The target is the ribosomal processing cysteine protease Prp from Lachnospiraceae.

Target sequence: MIRVTVLKDQNLYREFSCIGHAGFDEYGQDIVCAAVSMLVINTINSISSFTKDAISVSSNEEEGRIVCQLPESYSDGCKLLIDSMLLGIREVSEQYGPEFITLTIKEV

Starting minibinder sequence: MKKMYLRALDSLIRHFSRSDKPEDQELVKLLKRFRERYENASEEEAKEMERKIQAIALIAFFGGEGGVAAAIAILTA

The two are predicted to dock like this:
């Protein structure tokens, strides 16, 4: 299973994170995990390549977690890239259900 | 970040290893060789390989029956 969490303050993204568990027995969980994690990483790379926004990226190898923290303010391009990522994640979540992927948006 | 790419490769290998289809078995062999090369790659070599990992993971997932053939093509180019 892969979990995507987004922290929002009103209408501003503060953080998004992705964590996947290895060694699943359910057919399809591994490929969903690989695809979603690469979508998240591609979004991080796109923000870095196309915008000047100062994002902070960290990872934890034991958890298989990647975390992207946003600056206090960020460009319209950064917002668009995050919205695009979330559109794709929502579509996968709707197709495969919570045993494969969850998307949680928290107000902070 | 290298460890996240290694995890993606391991997930792909695990997924296709469950299949007895000859094409999927060929993909697994290529992925295992690629994983070894990537793990040992310099930082500069690794960046080019990381683009391939992203492409392979996405096309294997979204590409349907043609996705495995496309992933093999990426790995053998």
């Amino acid at each position: 299973m892969i979990r995507v969490t987004v922290l929002k303050d009103q209408n501003l993204y503060r953080e998004f994170s992705c964590i996947g568990h290895a060694g699943f027995d359910e057919y399809g969980q591994d490929i969903v995990c690989a695809a979603v994690s690469m979508l998240v990483i591609n979004t991080i790379n796109s923000i870095s390549s196309f915008t000047k926004d100062a994002i902070s990226v960290s990872s934890n190898e034991e958890e298989g977690r990647i975390v992207c923290q946003l600056p206090e303010s960020y460009s319209d391009g950064c917002k668009l890239l995050i919205d695009s990522m979330l559109l794709g994640i929502r579509e996968v979540s709707e197709q495969y259900g919570p045993e494969f992927i969850t998307l949680t948006i928290k107000e902070v | 970040m290298k460890k996240m790419y290694l995890r993606a490769l391991d997930s792909l290998i695990r997924h296709f290893s469950r299949s007895d289809k000859p094409e999927d078995q060929e993909l697994v062999k290529l992925l295992k060789r690629f994983r070894e090369r990537y793990e040992n790659a310099s930082e500069e070599e690794a960046k080019e390989m990381e683009r391939k990992i992203q492409a392979i993971a996405l096309i294997a997932f979204f590409g349907g029956e043609g996705g495995v053939a496309a992933a093999i093509a990426i790995l053998t180019a």

All structures and effects on binding described here are computed predictions, not measurements.

The first mutant carries Tyr5Leu, Ser11Gln and His15Asp in binder helix 1. In the starting design, Tyr5 rests on target Met38, Ser11 on Asp30, and His15 on Tyr27 and Ile31. With these mutations in place, the binder is predicted to badly underperform the template, meaning the best design so far. No reliable pose emerges. Two rings are lost, and Asp15 may be repelled by target Asp30.

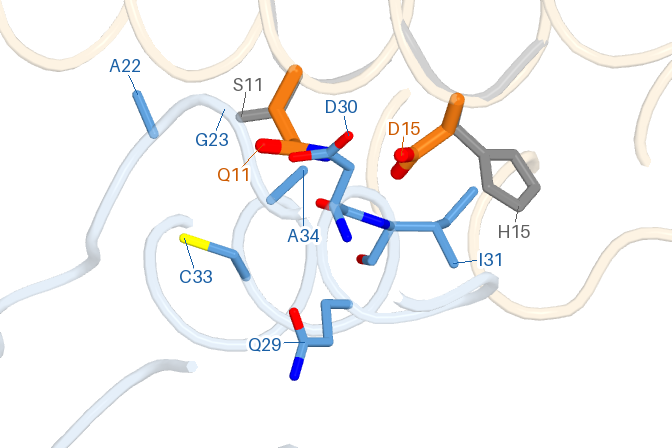
His15Asp and Ser11Gln overlaid on the template's pose near target Asp30 and Ile31, with old side chains gray, new ones orange and target residues blue. These views use one predicted model apiece and draw its polar contacts as dashes; the text follows the consensus of the predictions, so the two can differ.

Consider Lys3Phe with Ala60Leu. Binder Lys3 lies against target Glu61, while Ala60 only grazes target Ile31. Relative to the template, predicted affinity is lowered. The binder's placement becomes uncertain, so contacts cannot show which mutation is responsible.

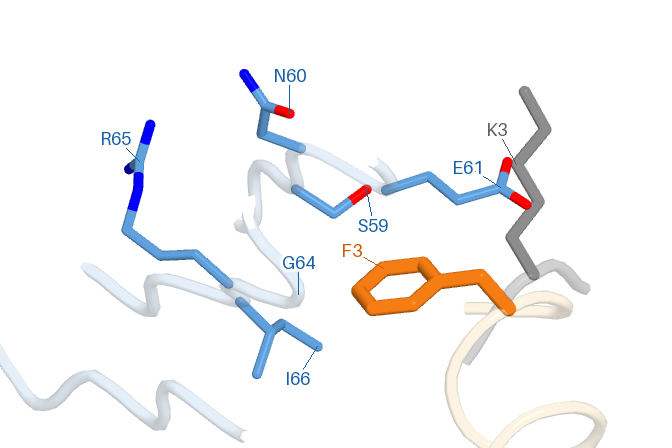
Lys3Phe beside target Ser59, Asn60, Glu61 and Gly64.

The next mutant combines Lys3Phe, Gln54Glu and Ala77Ser. Lys3 touches target Glu61, Gln54 in binder helix 3 touches target Met38, and the terminal Ala77 has no lasting partner. Per the model, the combination probably boosts affinity greatly. Phe3 spreads over target Ser59, Asn60, Glu61 and Gly64, and Glu54 hydrogen-bonds to Asn42 and Asn45, whose amides suit a carboxylate. Ser77 stays clear of the target. Since Phe3 also appeared in the previous mutant, Glu54 is a plausible contributor, or Leu60 was harmful there. This mutant becomes the template.

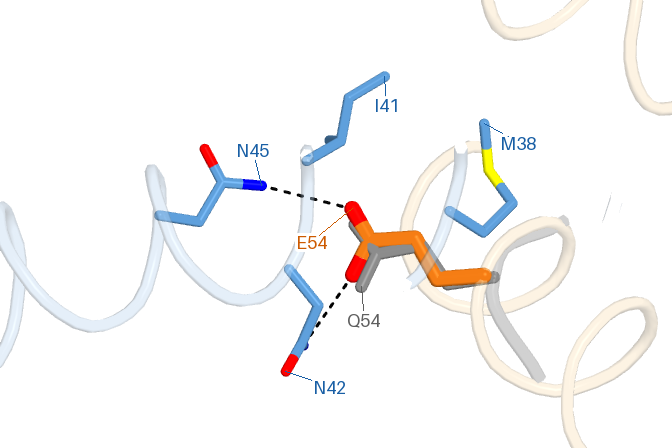
Gln54Glu with target Met38, Ile41, Asn42 and Asn45.

Phe3Ala, Ala57Met and Phe61Val come next. Binder Phe3 covers the target around Asn60, Ala57 sits against target Ala34 and Met38, and Phe61 contacts target Ile31, Val32, Ala35, Val92 and Tyr96. Bearing these substitutions, the binder is expected to bind much less strongly. The model cannot place it reliably. Valine may underfill the hydrophobic site of Phe61, and methionine may crowd position 57.

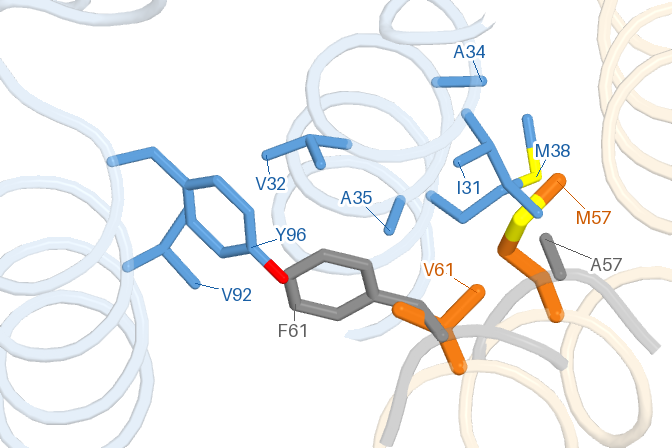
Phe61Val and Ala57Met among target Ile31, Ala34, Met38 and Tyr96.

Phe3Leu and Glu54Leu replace the ring beside target Asn60 and the acid bonded to target Asn42 and Asn45. This variant is predicted to be a far weaker binder than the template. Its pose is unresolved. Leucine's side chain cannot accept hydrogen bonds, a likely cost at position 54.

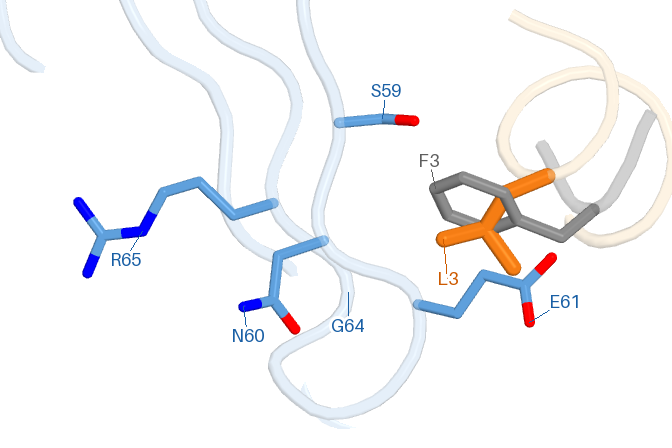
Phe3Leu near target Ser59, Asn60 and Glu61.

Met4Phe and Ser11His both alter helix 1, where Met4 contacts target Ile41 and Ile66, and Ser11 meets target Asp30. With this pair in place, the binder outperforms the template by a wide predicted margin. Phe4 lies across target Ser59, Gly64, Arg65 and Ile66, while binder Phe3 retains only Glu61. His11 hydrogen-bonds to the backbone of target His21 and Ala22 and nestles against Ala22, Phe24, Asp30 and Cys33. The flat phenyl ring and polar imidazole appear to fill space their predecessors left open, although their contributions cannot be separated. Both are carried into the new template.

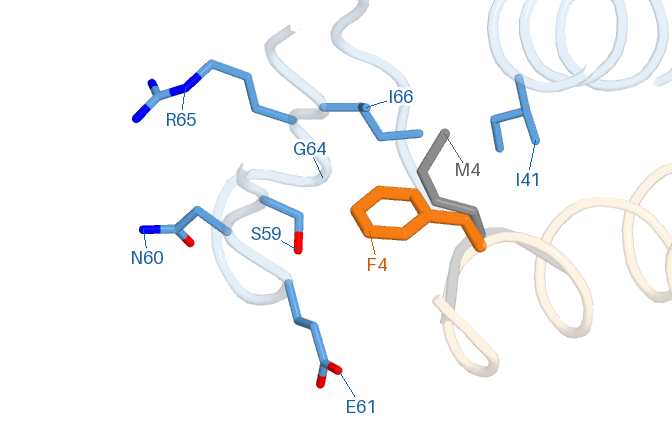
Met4Phe against target Ser59, Gly64, Arg65 and Ile66.

Consider Phe4Ser, Ala57Glu and Phe62Leu. Binder Phe4 covers the target's Gly64–Ile66 strand, Ala57 faces target Ala34 and Met38, and Phe62 touches target Val92. Predicted affinity is sharply lowered, and no dependable pose remains. Serine offers little packing surface, and Glu57 would probably bury a charge among nonpolar groups.

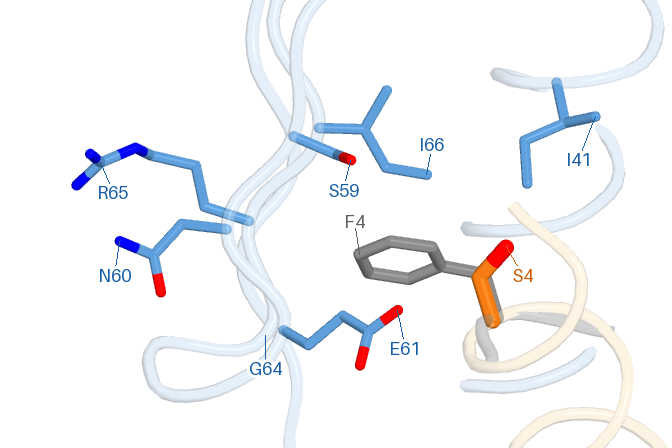
Phe4Ser overlaid on the template's pose near target Gly64 and Ile66.

Another mutant joins Phe4Tyr, Tyr5Met and His15Tyr. In the template, Phe4 lies on the target strand, Tyr5 contacts target Met38 and Ile41 and hydrogen-bonds to Asn45, and His15 touches target Tyr27 and Ile31. Per the model, these mutations probably lower affinity greatly. The arrangement of the complex is uncertain. Methionine lacks the hydroxyl of Tyr5, and the larger side chains at 4 and 15 may fit poorly.

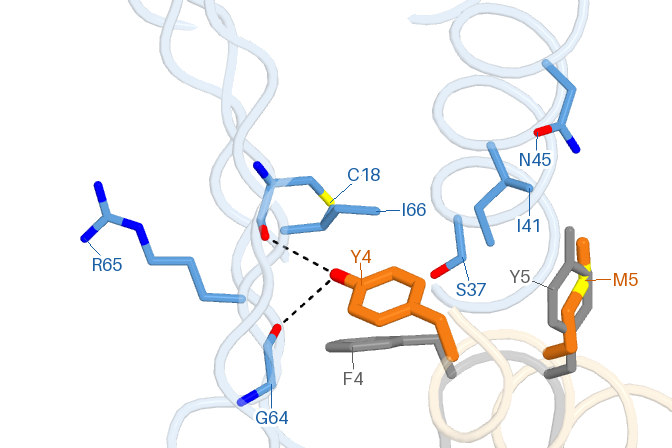
Phe4Tyr and Tyr5Met near target Ile41, Asn45 and Ile66.

Phe4Asp and His11Gly exchange the ring on the target strand and the ring bonded to target His21 and Ala22. So substituted, the binder is expected to bind far less strongly. It finds no convincing pose. Aspartate is a poor partner for target Ile66, and glycine both removes a side chain and tends to destabilize helices.

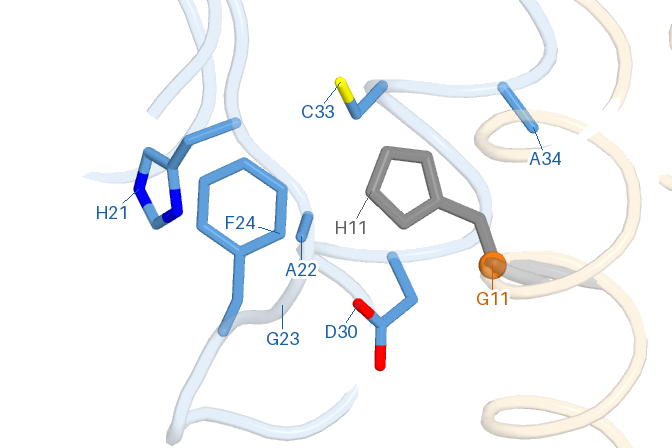
His11Gly overlaid on the template's pose near target His21, Ala22 and Asp30.

Phe4Tyr, Glu54Ile and Phe61Leu alter the binder's contacts with the target strand, the asparagine pair and the hydrophobic site around Val92, respectively. This variant is modelled as a weaker binder than the template. Tyr4 adds hydrogen bonds to the backbone of target Asn60 and Arg65. However, Ile54 touches Met38 and Asn42 without hydrogen bonding, Leu61 misses Ile31 and Val32, and binder His11 loses its bond to His21. These losses apparently outweigh the new bonds.

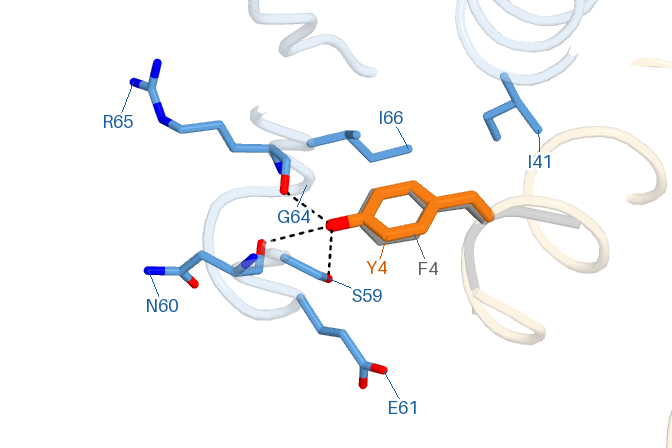
Phe4Tyr with target Ser59, Asn60, Arg65 and Ile66.

Phe4His and Phe61Gln replace the rings lying on target Ile66 and beside target Val92. With both in place, the binder is predicted to fall far short of the template. His4 hydrogen-bonds to target Ser59 but leaves Arg65 and Ile66. Gln61 bonds to target Tyr96 but leaves Ile31, Val32 and Val92. Polar bonds seem a poor exchange for broad nonpolar packing here.

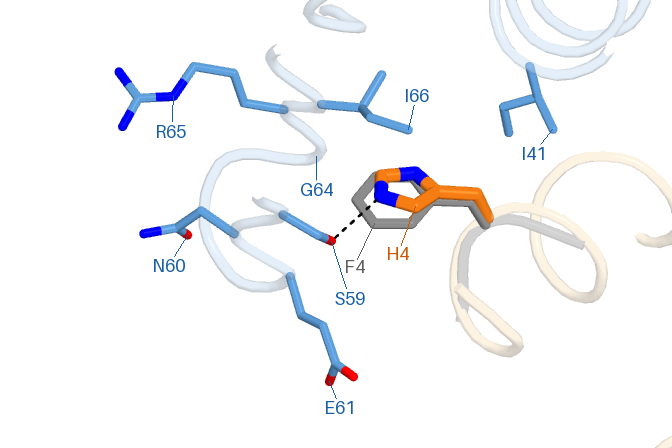
Phe4His near target Ile41, Ser59 and Gly64.

Consider Phe4Ala, Arg7Tyr and Ala8Val. Phe4 covers the target strand, Arg7 hydrogen-bonds to the backbone of target Gly20 and Gly64, and Ala8 touches target Met38. Computed affinity is greatly lowered, with no trustworthy pose. Alanine cannot span the strand, and tyrosine probably cannot reproduce the bonding of arginine's guanidinium group.

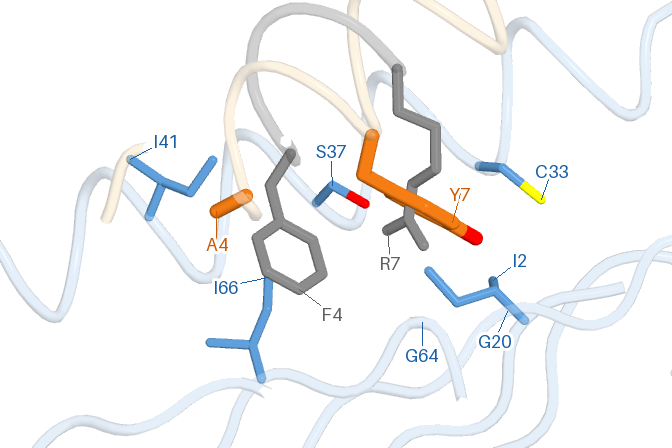
Arg7Tyr and Phe4Ala near target Gly20, Gly64 and Ile66.

The next mutant carries Met1Ile, Phe4Tyr and Phe62Pro. Met1 touches target Ile41 and Ile66, Phe4 the target strand, and Phe62 target Val92. Per the model, this set probably lowers affinity a great deal. Ile1 keeps the same partners, but Tyr4 shifts toward target Met38 and bonds to the Ser37 backbone. Pro62 gives up Val92, only brushes Tyr96, and may distort binder helix 3.

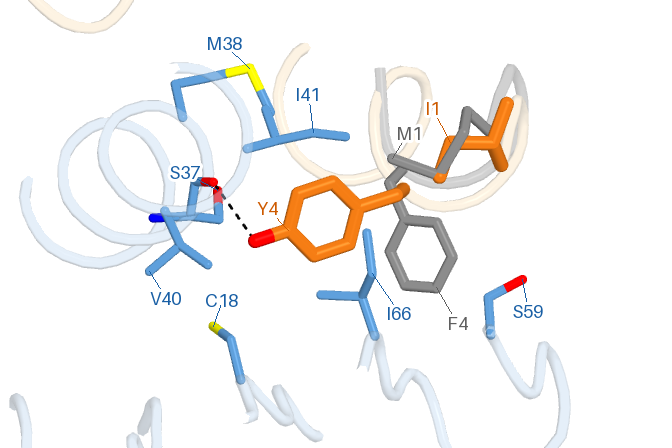
Phe4Tyr and Met1Ile near target Ser37, Ile41 and Ile66.

Arg7Val and Glu54Ile replace the residues bonded to the target's Gly20 and Gly64 backbone and to its Asn42 and Asn45. Bearing these substitutions, the binder is expected to bind less strongly. Val7 makes no persistent contact, and Ile54 simply leans on target Met38 and Asn42. The lost hydrogen bonds are the likely cause.

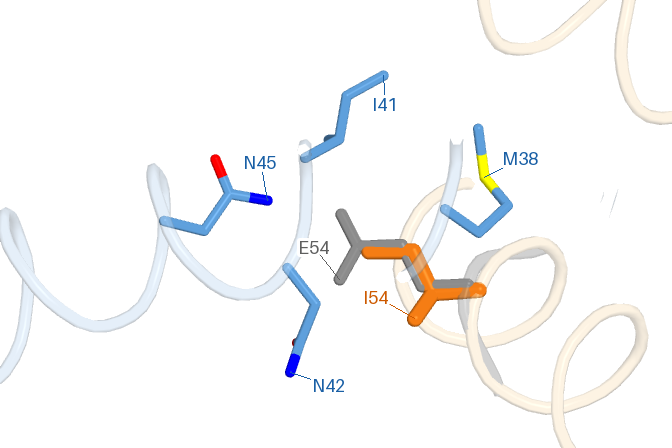
Glu54Ile beside target Met38, Asn42 and Asn45.

Phe4Glu, His11Ala and Glu54Asp alter the contacts with the target strand, the loop around target Ala22 and the asparagine pair. This variant is predicted to be a much weaker binder than the template. No clear pose results. Both rings are gone, and Asp54, though still acidic, may be too short to reach both asparagines.

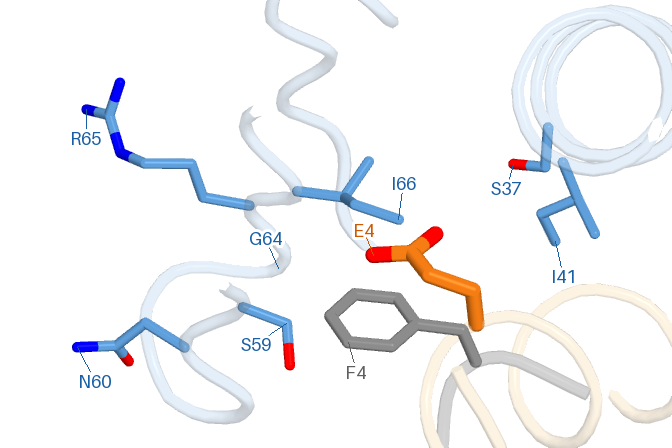
Phe4Glu near target Ser59, Arg65 and Ile66.

Phe4Ala, Arg7Asn and Glu54Asp act on residues that meet the target strand, the Gly20 and Gly64 backbone, and the asparagines. With them in place, the binder is predicted to underperform the template heavily. Its position is again uncertain. Every replacement is shorter, suggesting that polarity at 7 and 54 needs adequate reach, though losing Phe4 could alone explain the result.

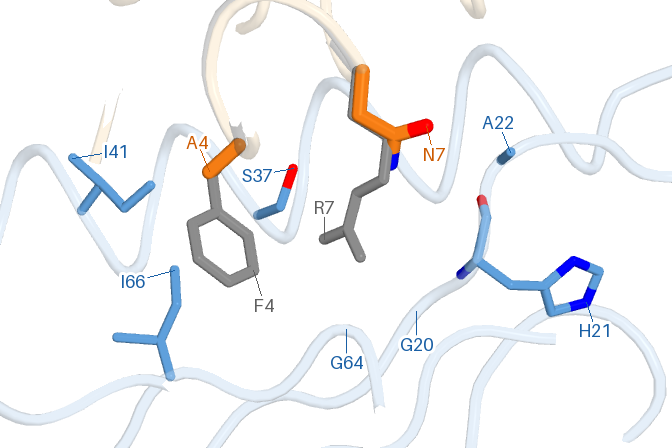
Phe4Ala and Arg7Asn overlaid on the template's pose near target Gly20, Gly64 and Ile66.

The best design overall is therefore the template containing Lys3Phe, Met4Phe, Ser11His, Gln54Glu and Ala77Ser. It has a confidently modelled interface and is predicted to bind far better than the starting design.

Final sequence: MKFFYLRALDHLIRHFSRSDKPEDQELVKLLKRFRERYENASEEEAKEMERKIEAIALIAFFGGEGGVAAAIAILTS

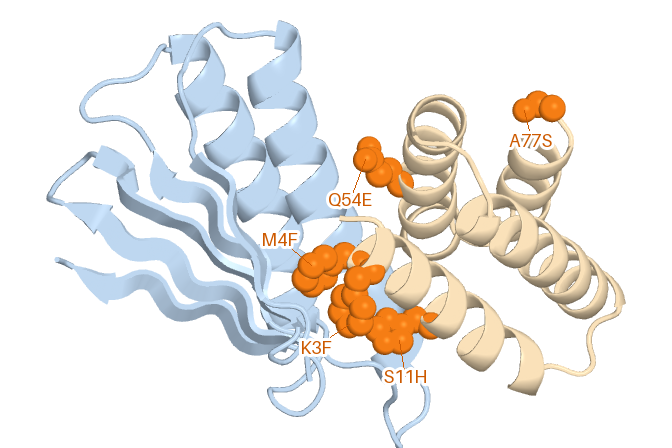
The final complex, with the target pale blue, the binder pale orange and the mutated side chains as orange spheres.

For this target, the predictions favor phenylalanine at binder position 4, against the target's Gly64–Ile66 strand, and at 61, in the hydrophobic site around target Ile31, Val92 and Tyr96, with Phe62 alongside. They favor polar side chains long enough to reach their partners: Arg7 and His11 for exposed target backbone, and Glu54 for target Asn42 and Asn45. Binder Tyr5 and His15 add ring contacts, Arg14 forms a salt bridge with target Asp30, and small alanines at 8 and 57 fit against target Met38. The changes to avoid appear to be small or polar replacements for Phe4 and Phe61, nonpolar or shortened residues at 7, 11 and 54, bulk or charge at 57, and proline within helix 3. Because every mutant combines several mutations, these preferences remain inferences about individual positions.